# Editing a nanobody against a DUF3791 domain-containing protein

The nanobody covered a largely helical surface of a DUF3791 domain-containing protein from an unclassified Adlercreutzia, where exposed hydrophobic side chains lay among glutamates and small polar residues. All structures and binding outcomes here were computer predictions, not measurements.

Target sequence: MAKDSEKMVDYMVMIVNEYADFSGISQKEAFSRLLSCGGIDALEESYEIEHTLPVSSTLDALNALYARSRAGLA

Starting nanobody: QVQLQESGGGLVQAGGSLRLSCAASAALSSFRYIGWYRQAPGKERAAAAAARPDGGTYAADSVKGRFTISRDNAKNTVYLQMNSLKPEDTAVYYCAARLVSDPSKRYWGQGTQVTVSS

Co-folded model of the target and the binder:
Amino acid sequence: MAKDSEKMVDYMVMIVNEYADFSGISQKEAFSRLLSCGGIDALEESYEIEHTLPVSSTLDALNALYARSRAGLA
Amino acid sequence: QVQLQESGGGLVQAGGSLRLSCAASAALSSFRYIGWYRQAPGKERAAAAAARPDGGTYAADSVKGRFTISRDNAKNTVYLQMNSLKPEDTAVYYCAARLVSDPSKRYWGQGTQVTVSS
Repeated sequence: MAKDSEKMVDYMVMIVNEYADFSGISQKEAFSRLLSCGGIDALEESYEIEHTLPVSSTLDALNALYARSRAGLA
Repeated sequence: QVQLQESGGGLVQAGGSLRLSCAASAALSSFRYIGWYRQAPGKERAAAAAARPDGGTYAADSVKGRFTISRDNAKNTVYLQMNSLKPEDTAVYYCAARLVSDPSKRYWGQGTQVTVSS
């Protein structure tokens, strides 16, 4: 359990950092955006599958999720 | 608004095989993944195997070589072939999926019980 949580946290930190670079924003702002749109929860819930997918695919999905959240004023 | 309907669970002796089916109400190409989670007594629900849109598959280390996921795109159905079953495979197996178009929601089937007796 604890070892799996460490790997999951490492993965999620990596994704947030990549999202920040992808979006041209700070890591703090990237985390805030992904938390607000449910992206952090989605990564956590499906970690076992998500971490096997290409990072670019994950960034595209998270960006779409954030855009959808903004349009719906989530 | 995706419906997932499972079938194929049951009781089987160790070393035996079962095939689970999950029929989806949407084309398989619409899913970021579709596959199977399982929940053993006293454990958290964990991913077992999944089909990805690029034709690839995921399988947890505990089931690699024994479980094979396959798809029938015409029927919007994925199958989980479970071979060399062990008592520790006893669990409720849930079909689960996320859409490419809205990854915020994970869709679940009702669950089907697989019991492997020694």

Numbering is sequential along each chain rather than by an antibody scheme. Edits always refer to the binder, and the starting design was the first lead.

## 1. R32I and V100E

R32I in CDR1 with V100E in CDR3 ranked worse than the current lead. Binder R32 had formed a salt bridge with target E50 and hydrogen bonds with S57 and T58, which isoleucine cannot supply, while V100 had no steady contact. The variant had no reliable pose, so the cause remained uncertain.

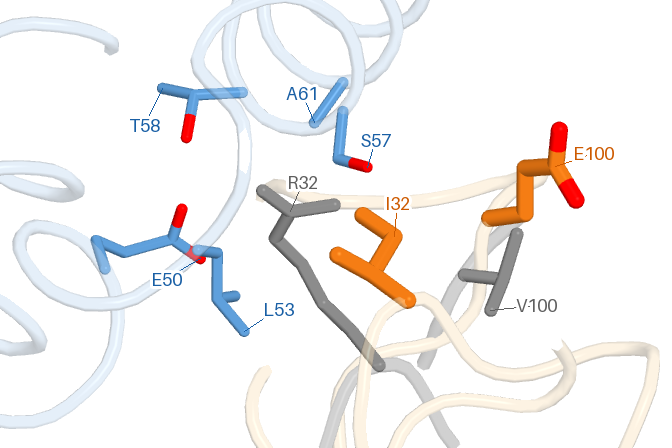
R32I and V100E near target E50, S57 and T58, with old side chains gray, new ones orange and target residues blue. In every panel, a dashed line is a polar contact in that particular model; the text follows the consensus of the predictions, so the two can differ.

## 2. R32V, Y33L, R52M and Y58D

The combination of R32V and Y33L (CDR1) with R52M and Y58D (CDR2) also ranked worse. It removed side chains that had bonded to target E50, S46 and the T52 backbone, along with the Y58 ring that lay against E48, I49 and T52. No dependable pose emerged.

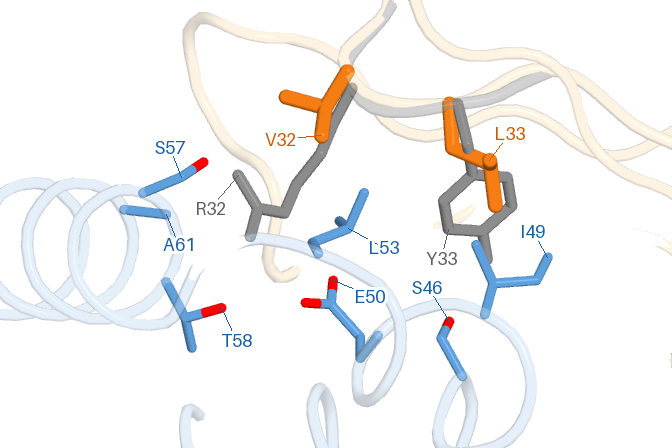
R32V and Y33L, laid onto the earlier pose, near target S46, I49 and E50.

## 3. Y58R and S104A

Y58R with S104A (CDR3) ranked worse. Binder Y58 had covered target I49 and its neighbors, and S104 had touched L65. Arginine may suit that partly hydrophobic patch less than a ring does, but the variant's placement was too uncertain to tell.

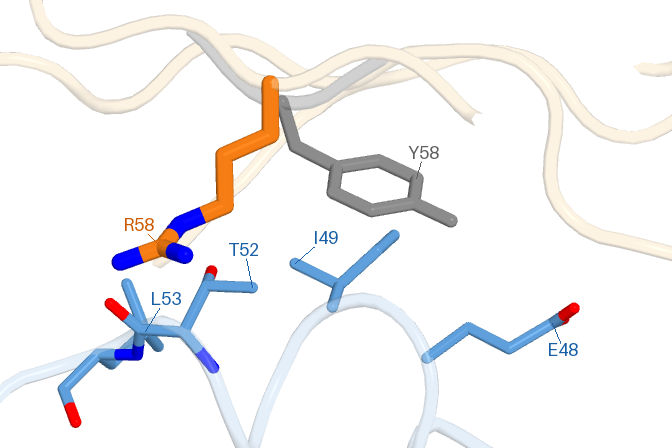
Y58R, laid onto the earlier pose, beside target E48, I49 and T52.

## 4. R52G, G55N and R98Q

R52G and G55N (CDR2) with R98Q (CDR3) ranked better and became the current lead. Binder G52 gave up the hydrogen bond to the target T52 backbone, Q98 lost the bonds to E45 and S46, and N55 made no steady contact. Binder P53 gained packing against target P54, as did P103 against A64. These contacts did not clearly explain the improvement.

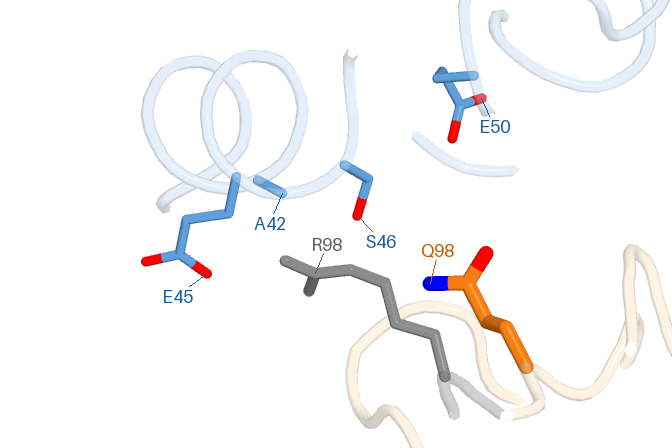
R98Q beside target A42, E45, S46 and E50.

## 5. D54N, Q98R, S101G and S104R

Adding D54N (CDR2) and Q98R, S101G and S104R (CDR3) ranked better again, and all were carried forward. Binder R98 recovered its salt bridge with target E45, and Y33 its hydrogen bond with S46, although the new proline contacts disappeared. N54 and G101 only grazed the target, and R104 had no steady partner. Added positive charge may have suited this acidic surface.

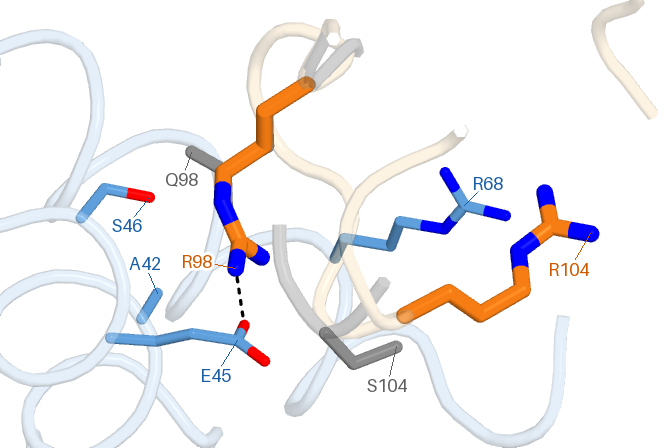
S104R and Q98R near target E45, S46 and R68, with the old binder laid onto the new pose.

## 6. R32I and G56I

R32I with G56I (CDR2) ranked far worse and could not be placed reliably. In the current lead, binder R32 still bonded to target E50, S57 and T58, while G56 had no steady contact. Losing those bonds or restricting a flexible glycine could each have contributed.

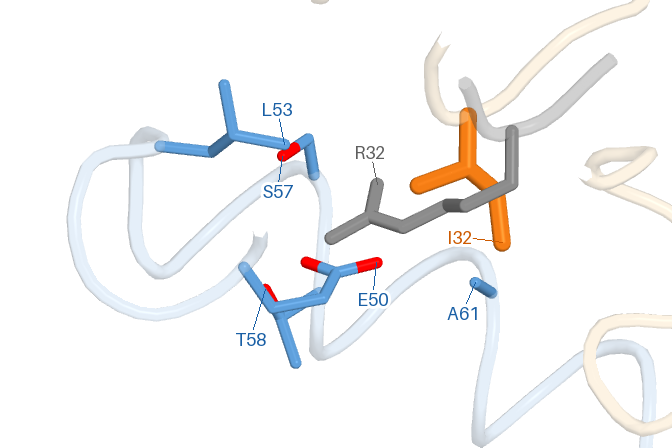
R32I beside target E50, S57, T58 and A61.

## 7. V100D, K105P and R106K

The CDR3 edits V100D, K105P and R106K ranked far better, giving a new lead. Binder D100 only brushed target D60 and A61, P105 had no steady contact, and K106 lost the arginine's salt bridge with E45.

The pose shifted, however. Binder R98 replaced R32 as the salt-bridge partner of target E50, and both R98 and Y33 packed against L53. P103 now sat among target A42, E50, A61 and L62. The benefit probably came from this rearrangement, though no single edit could be credited.

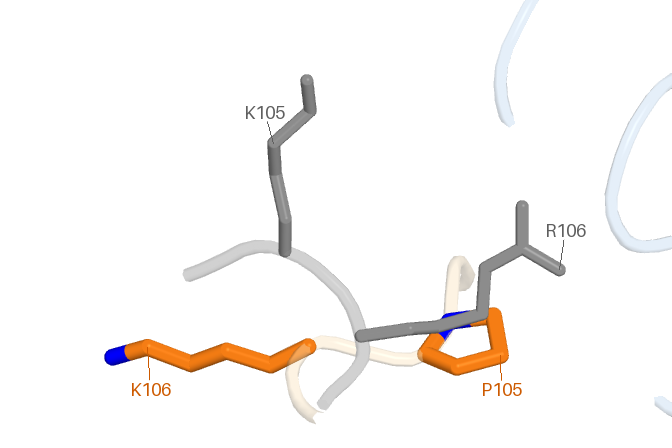
R106K and K105P, with the old binder laid onto the new pose and no target residue near enough to draw.

## 8. Y33F, R98P and D100E

With Y33F, R98P and D100E, the design ranked far worse. Binder F33 kept the packing against target I49 and L53, and E100 gained a backbone hydrogen bond with R68. P98 lost the arginine's contacts with E50, L53 and the S57 backbone. That loss was the likeliest cause, even though binder R32 returned to E50.

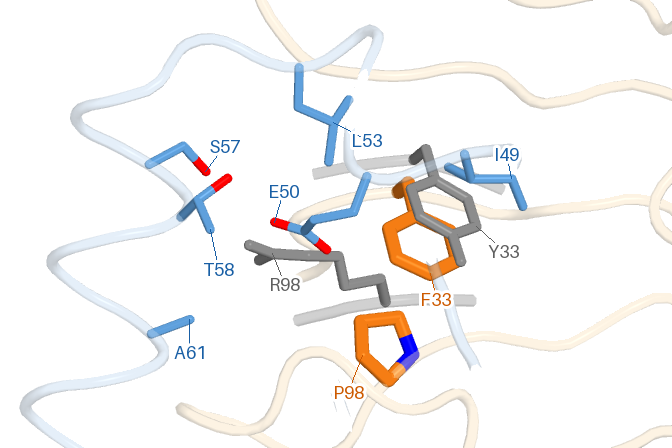
Y33F and R98P near target I49, E50, L53 and S57.

## 9. P53R, Y58E, R98L and P103R

P53R and Y58E (CDR2), combined with R98L and P103R, ranked far worse, with no credible pose. Binder P53 had lacked a steady contact. The other edits removed the salt bridge to target E50 and put charges against the largely nonpolar patches around I49 and L62, all plausible liabilities.

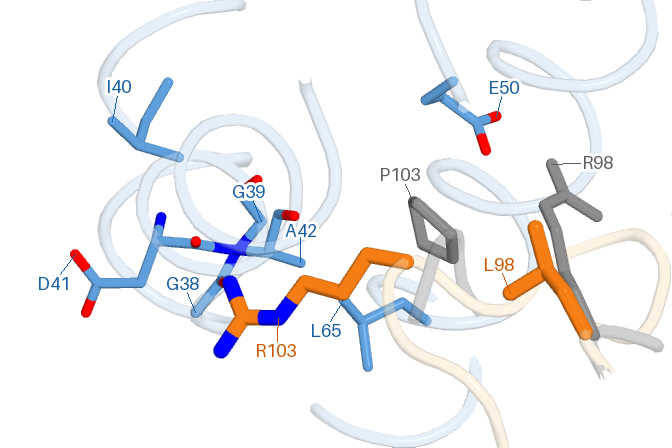
P103R and R98L, laid onto the earlier pose, near target A42, E50 and L65.

## 10. Y33R, G101R and R104Q

The variant carrying Y33R, G101R and R104Q ranked far worse. Binder Y33 had rested on target I49 and L53, G101 had made a backbone hydrogen bond with R68, and R104 had lain against A42 and E45. The new arginines may have been poor matches for hydrophobic and positive partners, respectively, but no reliable pose confirmed this.

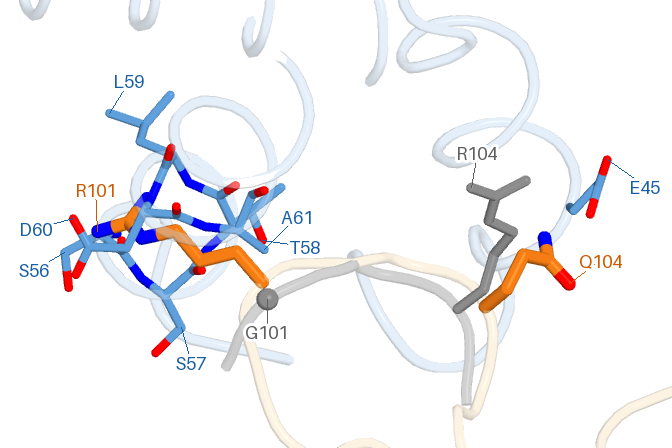
G101R and R104Q, laid onto the earlier pose, near target E45, D60 and A61.

## 11. Y33R, D100L and D102L

Pairing Y33R with the CDR3 edits D100L and D102L likewise ranked far worse and left the pose unresolved. Binder D100 had been peripheral, but D102 had formed a salt bridge with target R68 that leucine cannot make. Its loss could not be separated from the effect of arginine at 33.

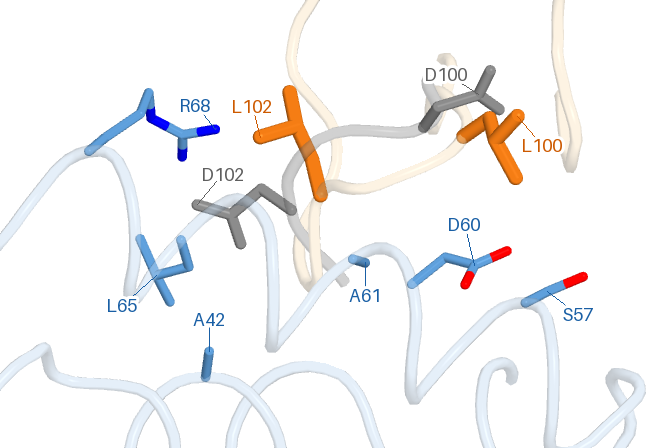
D100L and D102L, laid onto the earlier pose, near target D60, L65 and R68.

## 12. R32Y, Y33V and G101I

R32Y, Y33V and G101I together ranked far worse. In a shifted pose, binder Y32 hydrogen-bonded to target E50, I101 packed against A42, E50 and A61 instead of bonding to R68, and V33 scarcely reached L53. Framework Y37 and A47 lost their contacts with target I49 and E48, respectively, which the new contacts apparently did not offset.

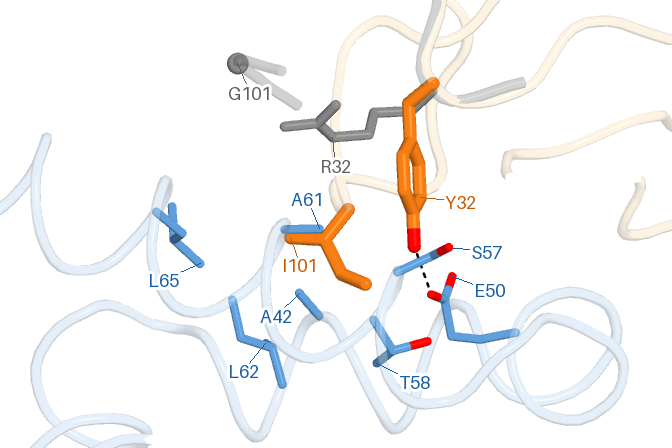
G101I and R32Y near target A42, E50 and A61, with the old binder laid onto the new pose.

## 13. R32I and G101N

R32I with G101N ranked better and became the current lead. Binder R32 had by now only packed against target S57, and I32 lightly touched L53 and S57. N101 preserved the backbone hydrogen bond with R68. Binder P53 regained target P54, while R104 left E45. Unlike in variants 1 and 6, R98 already held E50, which may have made R32 dispensable.

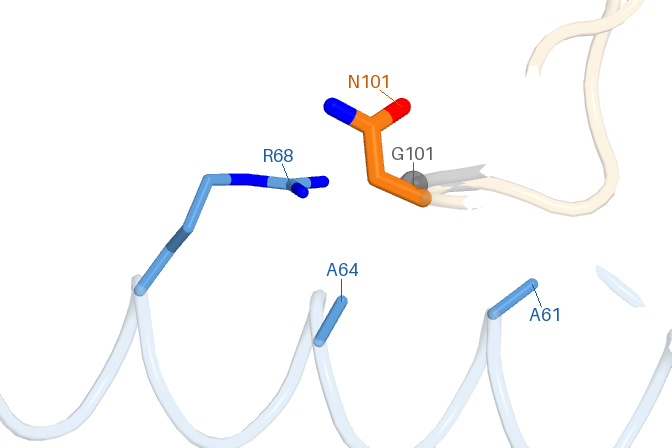
G101N beside target A61, A64 and R68.

## 14. D100R, P103Y and R104H

The CDR3 set D100R, P103Y and R104H ranked far worse. Binder R100 gained a salt bridge with target D60 and Y103 extended to L43 and S46, while H104 barely reached A42. Framework Y37 and A47 again lost their hold on target I49 and E48, suggesting that a bulkier loop had pried that side away.

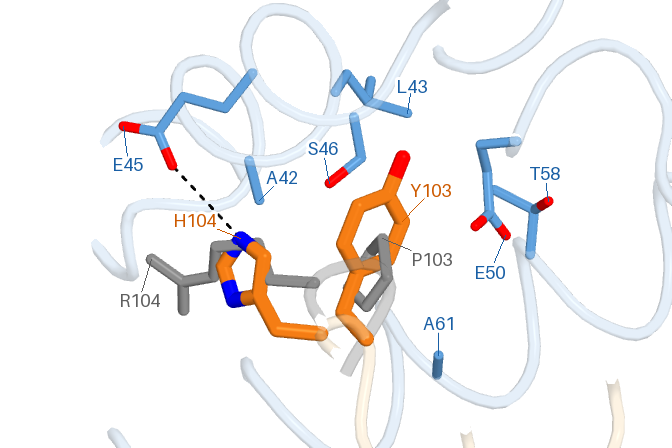
P103Y and R104H near target A42, L43, S46 and E50.

## 15. I32V, Y58D and D100N

I32V, Y58D and D100N ranked worse. Binder V32 and N100 kept the same faint contacts as their predecessors. D58 retained target T52 but lost E48 and I49, and binder P53 lost target P54. Replacing a broad ring with a short acid near E48 was the likeliest cost.

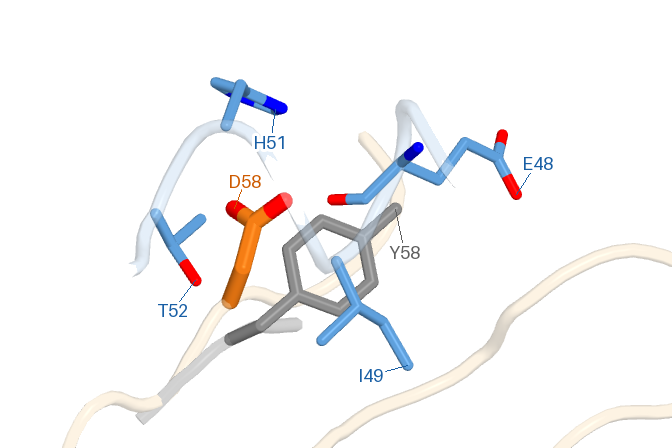
Y58D beside target E48, I49 and T52.

## 16. Y58F, R98Y, D100E and P103G

Combining Y58F, R98Y, D100E and P103G ranked far worse, without a trustworthy pose. The edits at 58 and 100 were conservative. Tyrosine at 98, however, could not form the salt bridge with target E50, and glycine at 103 lacked the ring that had fitted against A42, A61 and L62, making these the stronger suspects.

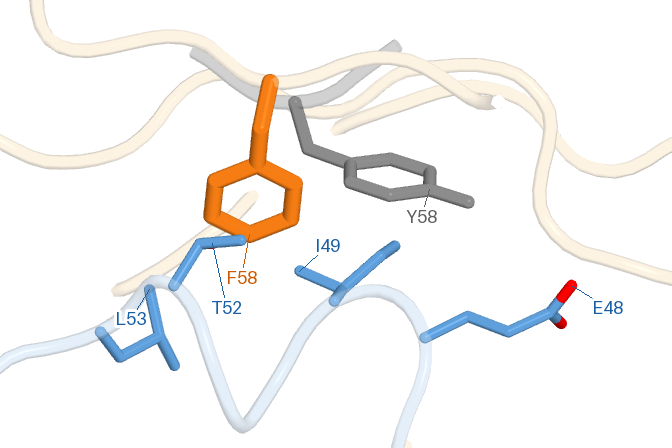
Y58F, laid onto the earlier pose, beside target E48, I49 and T52.

## 17. I32Q, Y33V and D100M

I32Q, Y33V and D100M ranked about the same, and the current lead was retained. Binder Q32 hydrogen-bonded to target S57, V33 kept the packing against I49 and L53, and M100 stayed peripheral. Binder P103 gained a backbone hydrogen bond with target S46, while Y58 lost T52 and R98 lost L53. Position 33 evidently did not require an aromatic ring here.

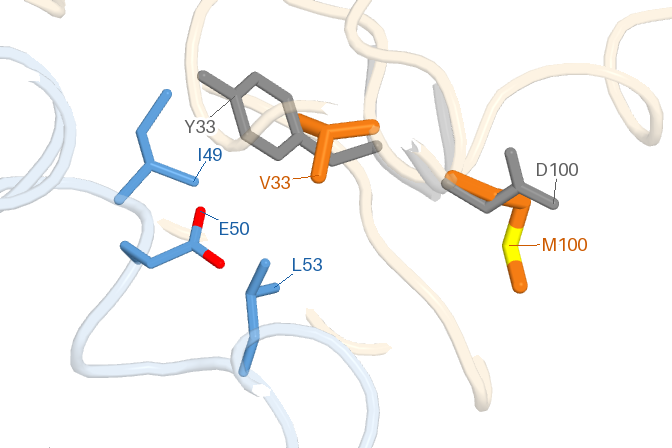
Y33V and D100M, shown with target I49, E50 and L53.

## The final design and what the target favors

Variant 13 was the best overall. It ranked far better than the start, with a confidently predicted interface, and carried R32I, R52G, D54N, G55N, V100D, S101N, S104R, K105P and R106K.

Final nanobody: QVQLQESGGGLVQAGGSLRLSCAASAALSSFIYIGWYRQAPGKERAAAAAAGPNNGTYAADSVKGRFTISRDNAKNTVYLQMNSLKPEDTAVYYCAARLDNDPRPKYWGQGTQVTVSS

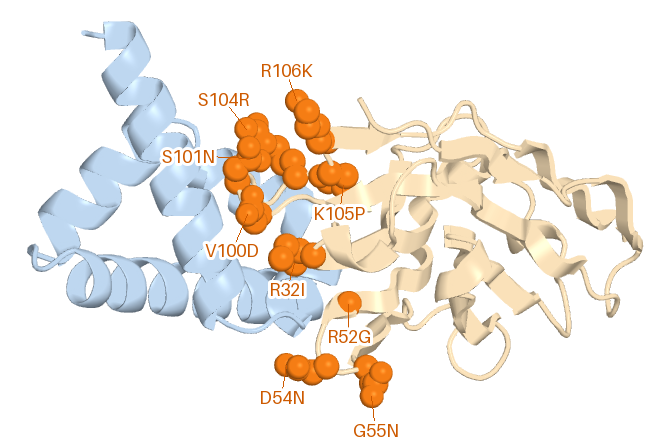
The final complex, with the target pale blue, the binder pale orange and side chains that differ from the start as orange spheres.

The predictions favored hydrophobic cover for target I49, supplied by binder Y33, Y37, A47, A50 and Y58, with A47 also making a backbone hydrogen bond to E48. Position 33 could be tyrosine or, in one setting, valine, while tyrosine was preferred at 58. In CDR3, they favored arginine at 98 against target E50, a compact proline at 103 among A42, A61 and L62, and aspartate at 102 with glycine or asparagine at 101 facing R68. Positions 32 and 100 tolerated some variety in the final pose.

Although edits were never tested singly, the predictions argued against charges at binder 33 or 58, removing R98 once it held target E50, and bulky residues at 101 or 103. Extra loop contacts were not favored when they came at the expense of the framework's hold on target E48 and I49.